# Fitting a minibinder to a helical patch on D-aminoacyl-tRNA deacylase

A proline sits partway along a surface helix of D-aminoacyl-tRNA deacylase from the Bacteroidota/Chlorobiota group, offering a small nonpolar ring among acidic and aliphatic neighbours. A 72-residue minibinder was modelled against this patch, and a script chose swaps to try, each candidate building on the current lead. All structures and binding effects here were computed, and none of the binders was made or measured.

Target sequence: MRAVVQRVSGANVKIKGNINGEIGKGIVVFVAVSITDNSEIMKWFCNKLVNLRIFPDDKGKMNKSVLDIDGEILLISNFTLYGDVRKGFRPSFIKSAPQEISQPLYESMVLHLEENYPIHIASGEFGAMMDIELVNDGPVTIIIEKENESS

Starting binder: MKRLDSEEDREEARQYLQYALMARRLAREASEELEEKADFSNEERVERLMKIIVFLLEAAIKYLKKFLEFFQ

Folding the sequences together gives this model.
Amino acid sequence: MRAVVQRVSGANVKIKGNINGEIGKGIVVFVAVSITDNSEIMKWFCNKLVNLRIFPDDKGKMNKSVLDIDGEILLISNFTLYGDVRKGFRPSFIKSAPQEISQPLYESMVLHLEENYPIHIASGEFGAMMDIELVNDGPVTIIIEKENESS
Amino acid sequence: MKRLDSEEDREEARQYLQYALMARRLAREASEELEEKADFSNEERVERLMKIIVFLLEAAIKYLKKFLEFFQ
Repeated sequence: MRAVVQRVSGANVKIKGNINGEIGKGIVVFVAVSITDNSEIMKWFCNKLVNLRIFPDDKGKMNKSVLDIDGEILLISNFTLYGDVRKGFRPSFIKSAPQEISQPLYESMVLHLEENYPIHIASGEFGAMMDIELVNDGPVTIIIEKENESS
Repeated sequence: MKRLDSEEDREEARQYLQYALMARRLAREASEELEEKADFSNEERVERLMKIIVFLLEAAIKYLKKFLEFFQ
């Protein structure tokens, strides 16, 4: 599983011009499901995301999580995070799981976050063309990867 | 009908089998999650987990059928 996390002052997702999800201060998380993922990896990601210390404390140090600041999460499915351009200019997506497998794991991730953490979760629509507007507050961008198999 | 006549066909068949087995494993894990809290008082949770399980089992069957096409 791969994620790109952006600290935001606000964000939304629009589908066909309509807002499908919206948050204030928090994080936008782009996530891609690997062909080797399972529920253990998904749950590890959920815990990592909510406890990631990327918000400033009263001394300006990144010691607070999105939970600590009562922030929000916008979770967006984005298989292109597995885009591999090491060989040529056309990305390869060999490590990304097919939609019929990645969609239910993404939906499981949303459900897990909602049930296990006292935090507002907004989401996009899996497989939809989405317009994502965000204000990266920093900037702060973190790349997280965890796989079942070592390369 | 397809056959296992080329390395490309063998690779495609292996990929379908891999997807089928992954979908089956994920469906089992979601089923275990449902059983762990066999309290049906949260009907929305039960419905969402059941939909996830059904979707994954349908995906498993789909990819098994695609794999079987190489033997027909």

The proline was the target's Pro104, on a helix extending from Glu100 past Glu115. The binder's second helix lay along it. The binder's first helix reached the target's Pro98 and Ile101 and a neighbouring stretch from Ile35 to Lys43.

## The rim at Pro98 and the Asp37 loop

The first candidate, p.Tyr63Leu, was predicted to diminish binding. On the binder's second helix, Tyr63 had rested against the target's Pro98 and hydrogen-bonded to Glu100. Leucine, shorter and lacking a hydroxyl, made no lasting contact, and the binder's Tyr19 and Ala23 also lost touch with the target's Ile101. The tyrosine probably helped seat this whole end of the interface, and it stayed.

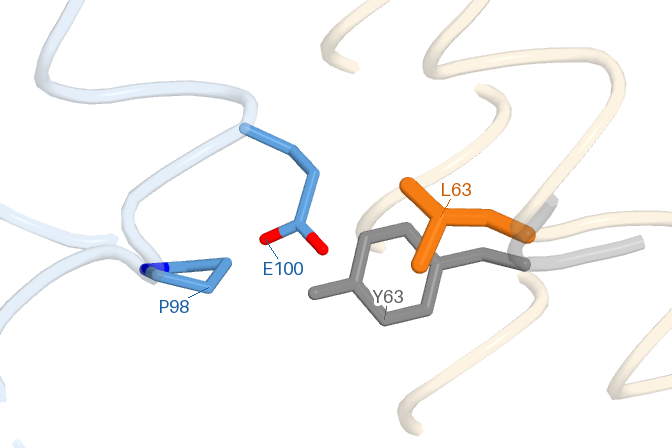
The p.Tyr63Leu swap beside Pro98 and Glu100, with the old side chain in gray, the new one in orange and target residues in blue. Throughout, dashed lines are the polar contacts of just the one model drawn; a bond that most other predictions lack is treated as absent in the text.

Pairing p.Gln18Phe with p.Arg25Asn on the first helix left predicted binding about level. Phe18 settled against the target's Ile35, which glutamine had only grazed. Asn25, however, gave up the arginine's hydrogen bond to the backbone of the target's Asp37, and the binder's Ala23 slipped off Ile101. Gains and losses may have cancelled, or neither swap may have mattered much. Neither was kept.

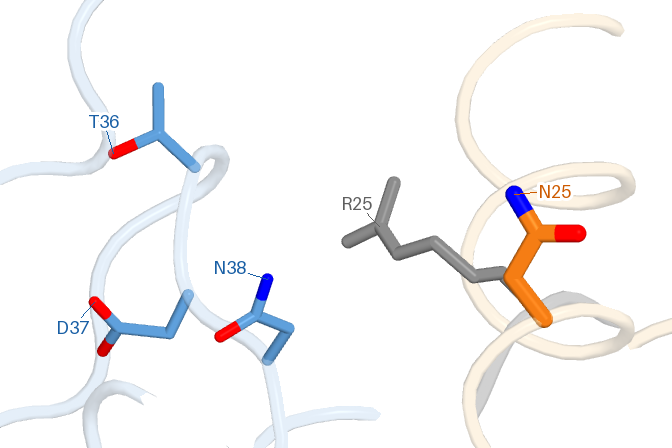
The p.Arg25Asn swap next to the target's Thr36, Asp37 and Asn38.

## The middle of the interface

With p.Ile52Asn, predicted binding diminished sharply. Ile52, on the second helix, had lain against the target's Glu107 and Ser108, whereas asparagine touched only Pro104. Farther away, the binder's Glu33 lost its salt bridge to Lys43 and its Arg45 stopped packing against Glu115, although Tyr19 picked up the target's Ile35. An amide is costly to bury without hydrogen-bond partners, which may explain why it substituted so poorly for isoleucine.

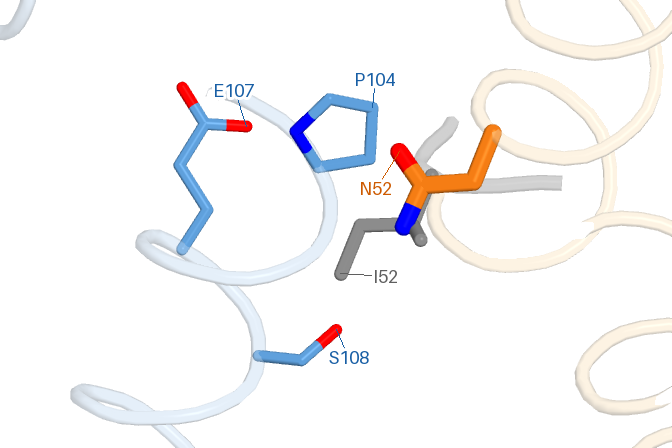
The p.Ile52Asn swap facing the target's Pro104, Glu107 and Ser108.

The swap p.Ala23Met was also predicted to diminish binding greatly. Ala23, on the first helix, had set its methyl group against the target's Ile101. The methionine candidate could not be placed reliably on the target, so its contacts were unknown. A plausible reading is that the two proteins approached too closely here to admit a long side chain.

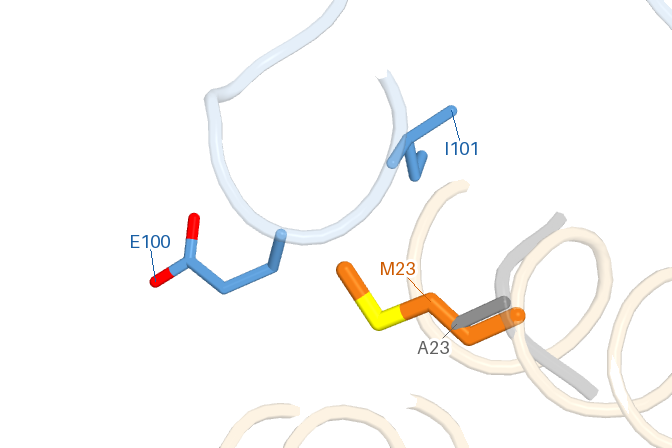
The p.Ala23Met swap near the target's Glu100 and Ile101.

One helical turn along, p.Leu26Phe diminished predicted binding. Leucine had touched the target's Asn38, and phenylalanine kept that contact while reaching Asp37 and Leu105. The contacts did not explain the loss, though a rigid ring may have fitted awkwardly against the polar loop. The starting design remained the current lead.

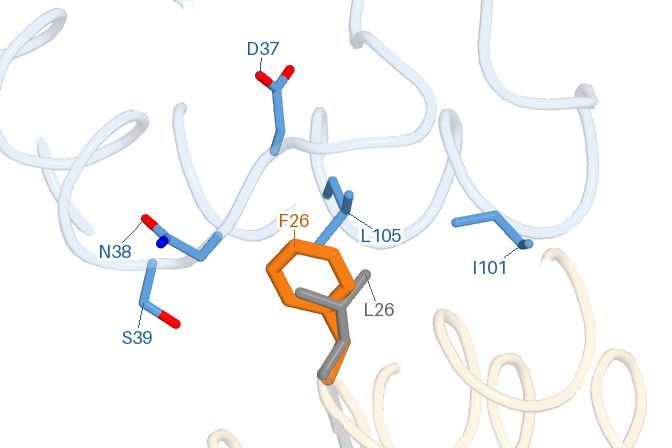
The p.Leu26Phe swap among the target's Asp37, Asn38, Ser39, Ile101 and Leu105.

## Along the target helix, from Glu100 to Glu115

A candidate combining p.Leu49Gln and p.Tyr63Trp was predicted to diminish binding. The binder's Leu49 had made a nonpolar contact with the target's Leu111, which glutamine only brushed. Trp63 still covered Pro98 but lacked the tyrosine's hydrogen bond to Glu100. Either loss could have been responsible, and both swaps were dropped.

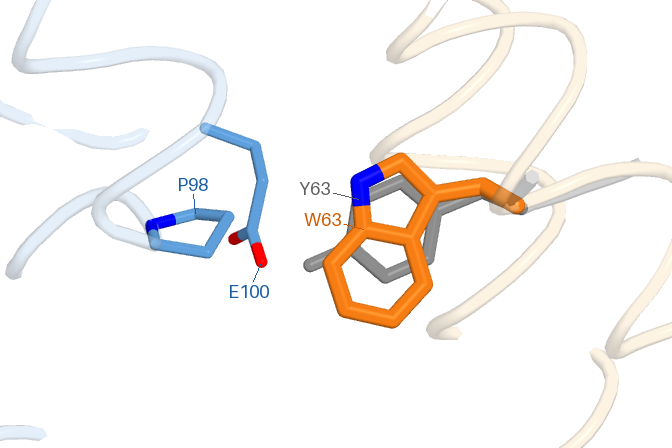
The p.Tyr63Trp swap beside the target's Pro98 and Glu100.

Together, p.Arg45Tyr and p.Leu56Phe were predicted to boost binding. The binder's Arg45 had leaned on the target's Glu115 and formed a salt bridge with it. Tyrosine gave up the charge pair but lay across both Glu115 and Leu111. At position 56, leucine had touched Pro104, and phenylalanine extended that contact to Leu105.

Elsewhere on the binder, Asn42 gained a hydrogen bond to Glu115 and Lys62 nestled against Glu100, while Arg25 lost its bond to Asp37 and Phe55 left Glu100. Broader coverage of the target's leucines was a likely benefit, though the credit could not be divided between the swaps. This candidate became the current lead.

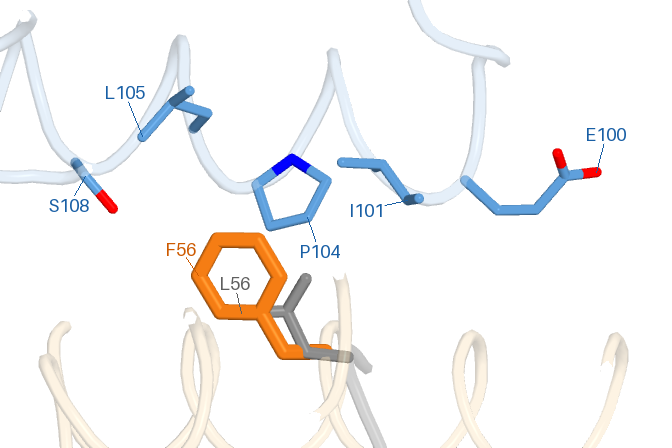
The p.Leu56Phe swap surrounded by the target's Glu100, Ile101, Pro104, Leu105 and Ser108.

From there, p.Phe56Ile was predicted to diminish binding steeply. Isoleucine kept the target's Pro104 but no longer reached Leu105, and the binder's Ala23 came away from Ile101. Restored contacts from Arg25 to Asp37 and Phe55 to Glu100, plus one from Ile52 to Pro104, did not compensate. The ring apparently filled this space better. Since the original leucine had also missed Leu105, isoleucine's branching close to the backbone may have added to the cost.

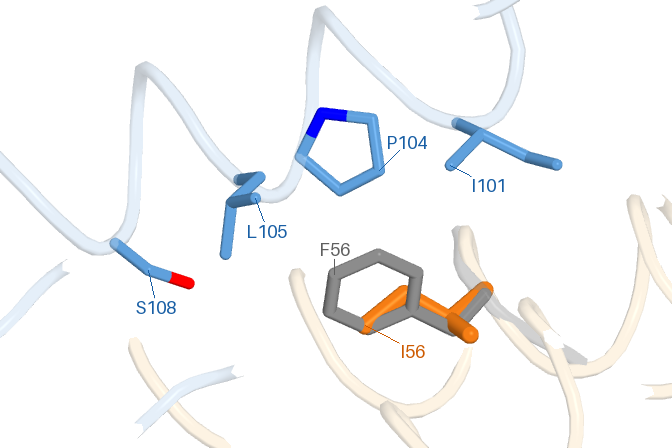
The p.Phe56Ile swap near the target's Ile101, Pro104, Leu105 and Ser108.

Predicted binding diminished heavily when p.Arg48Ile was combined with p.Ile52Lys, and no trustworthy arrangement of the complex emerged. In the current lead, the binder's Arg48 lay along the target's Leu111 and formed a salt bridge with Glu114, while Ile52 met Glu107 and Ser108. Isoleucine at 48 could not supply that charge pair. Lysine at 52 might seem a natural partner for Glu107, but it probably put a charge where close nonpolar packing was needed.

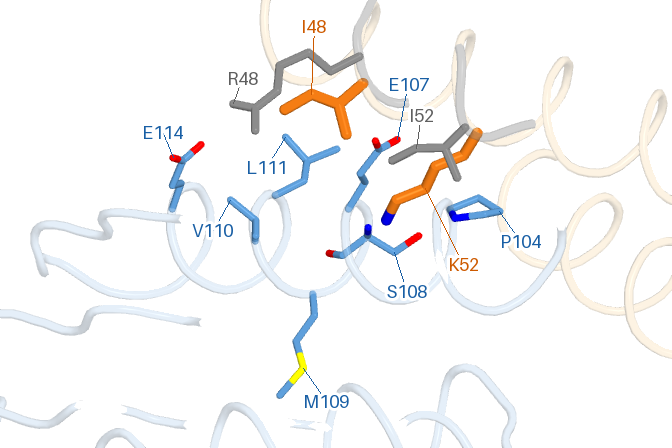
The p.Arg48Ile and p.Ile52Lys swaps laid onto the earlier design's pose, with the target's Pro104, Glu107, Ser108, Leu111 and Glu114 nearby.

For p.Tyr45Glu, the prediction was greatly diminished binding, again without a dependable placement. The binder's Tyr45 had covered the target's Leu111 and Glu115. Glutamate would remove that ring and bring a negative charge toward Glu114 and Glu115. Repulsion was a reasonable explanation, especially as positively charged arginine had been accommodated here. Tyrosine stayed.

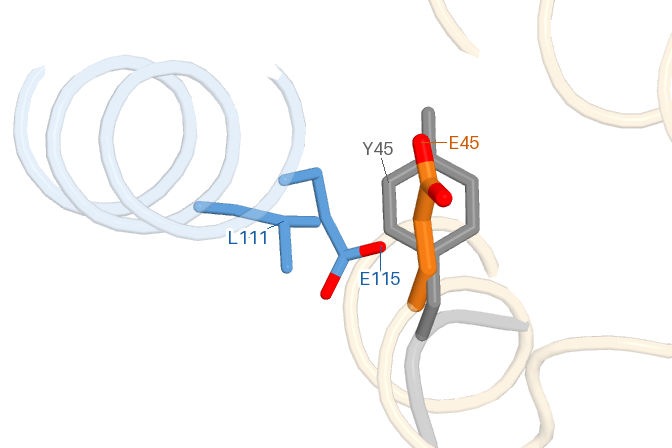
The p.Tyr45Glu swap laid onto the earlier design's pose, beside the target's Leu111 and Glu115.

Next came p.Phe55Met, which was predicted to boost binding. In the current lead, the binder's Phe55 touched only Pro104. Methionine kept the proline and added the target's Gln103 and Glu107. Its flexible, unbranched chain could presumably follow the helix surface, meeting the carbon portions of those polar side chains better than a flat ring did. The swap was carried forward into the new current lead.

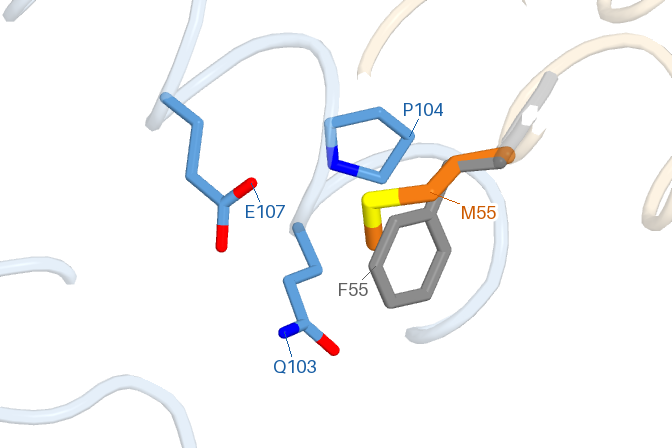
The p.Phe55Met swap against the target's Gln103, Pro104 and Glu107.

Making p.Tyr45Arg and p.Arg48Ile together diminished predicted binding. The binder's Arg45 touched the target's Glu115 without regaining its original salt bridge, and the tyrosine's contact with Leu111 was gone. Ile48 retained Leu111 but lost the charge pair with Glu114, and the binder's Asn42 no longer bonded to Glu115. Neither swap was kept. Because this candidate still had a definite placement with Ile48, Lys52 looked the likelier cause of the earlier disruption, although the backgrounds differed.

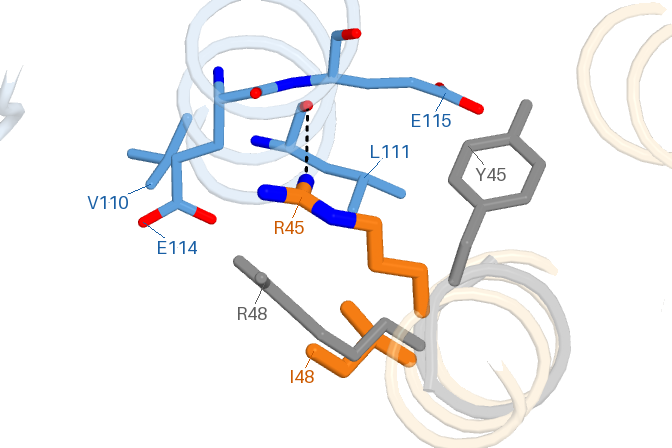
The p.Tyr45Arg and p.Arg48Ile swaps facing the target's Val110, Leu111, Glu114 and Glu115.

## Around Pro98, Ile101 and Pro104

Back on the first helix, p.Ala23Glu was predicted to diminish binding severely, leaving the binder's position uncertain. Alanine's methyl had been touching the target's Ile101. Glutamate would bring both bulk and charge to that nonpolar contact, not far from Glu100. Since uncharged methionine had also fared badly, limited room was the simplest explanation for both.

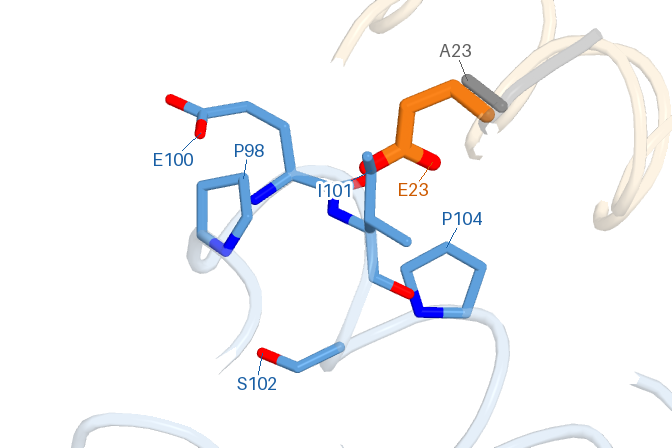
The p.Ala23Glu swap laid onto the earlier design's pose, near the target's Pro98, Glu100, Ile101, Ser102 and Pro104.

The candidate carrying p.Tyr19Arg showed diminished binding in the prediction. Both tyrosine and arginine touched the target's Pro98, but an aromatic face generally suits a proline ring better than a flexible, charged chain does. The binder's Lys37 also ended up near the target's Lys43, a like-charge encounter that may have contributed. Tyr19 was retained.

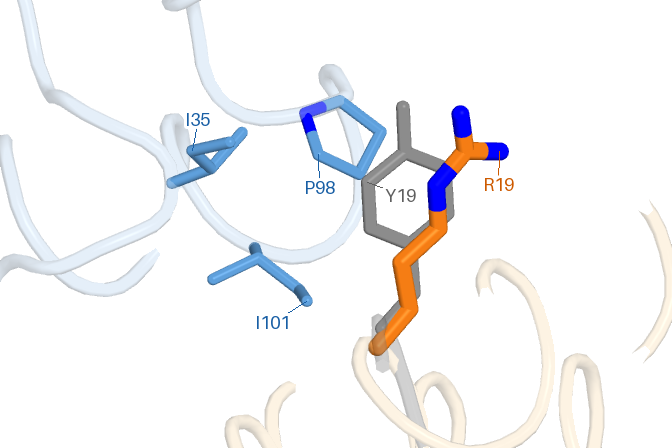
The p.Tyr19Arg swap near the target's Ile35, Pro98 and Ile101.

On the second helix, p.Ile52Leu with p.Ala59Phe was predicted to diminish binding by a wide margin, and the complex could not be modelled with confidence. The binder's Ile52 had by now been touching the target's Pro104, Glu107 and Ser108, while Ala59 sat against Glu100. A phenyl ring in place of a methyl may have pushed the helices apart. Leucine's different branching could also have mattered, as neither swap was tried alone.

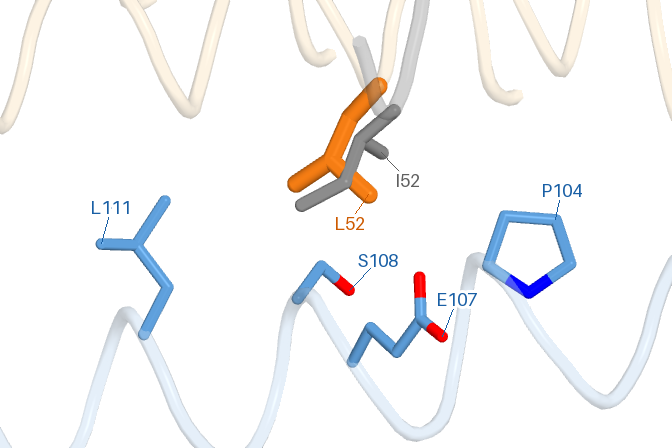
The p.Ile52Leu swap beside the target's Pro104, Glu107, Ser108 and Leu111.

With p.Tyr19Phe, predicted binding was essentially unchanged. The binder's Phe19 rested on the target's Pro98 just as tyrosine had. Alongside the arginine result, this suggested that the ring mattered and the hydroxyl was dispensable. The current lead kept its tyrosine.

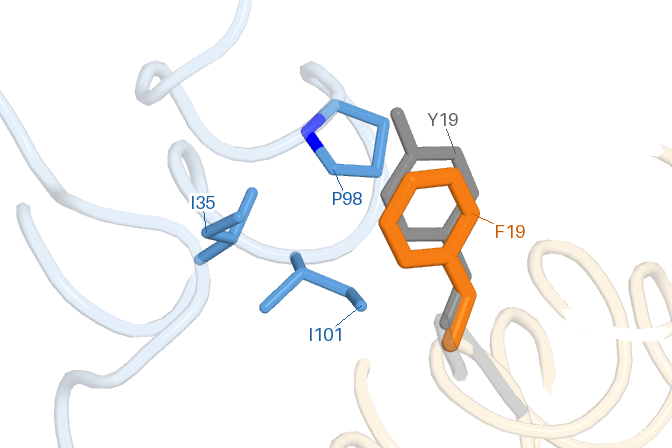
The p.Tyr19Phe swap next to the target's Ile35, Pro98 and Ile101.

## What this surface asks of a binder

The best design carried p.Arg45Tyr, p.Phe55Met and p.Leu56Phe. It was predicted to bind far better than the starting design, with a confidently modelled interface.

Final binder: MKRLDSEEDREEARQYLQYALMARRLAREASEELEEKADFSNEEYVERLMKIIVMFLEAAIKYLKKFLEFFQ

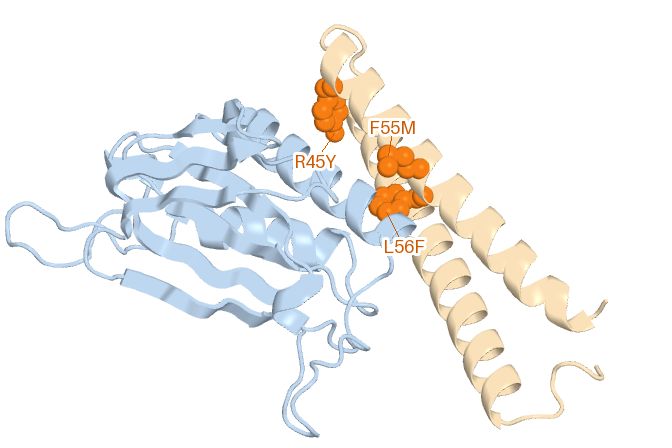
The whole final complex, with the target in pale blue, the binder in pale orange and the side chains that differ from the start as orange spheres.

The predictions favored a closely fitted nonpolar core around the target's Pro104: isoleucine at binder position 52, flexible methionine at 55 and phenylalanine at 56, reaching to Leu105. Toward Leu111 and the acidic end of the helix, they favored Tyr45, Leu49 and an Arg48 able to pair with Glu114, though the evidence for the latter two came from combined swaps. At Pro98, they favored an aromatic ring at binder position 19 and a tyrosine at 63 that could also bond to Glu100.

Other contacts persisted without being varied. The binder's Met22 met Ile35, Asp37 and Ile101, its Glu29 bonded to Ser39, and its Glu33 and Lys62 paired with Lys43 and Glu100, respectively.

The predictions argued against enlarging the binder's Ala23 and, less certainly, Ala59. They also disfavored polar or charged side chains at 52, an acid at 45 and isoleucine at 56. At 26, they preferred leucine to a phenylalanine that touched more of the target, so extra contact appeared to pay only where the side chain's shape and chemistry suited the surface.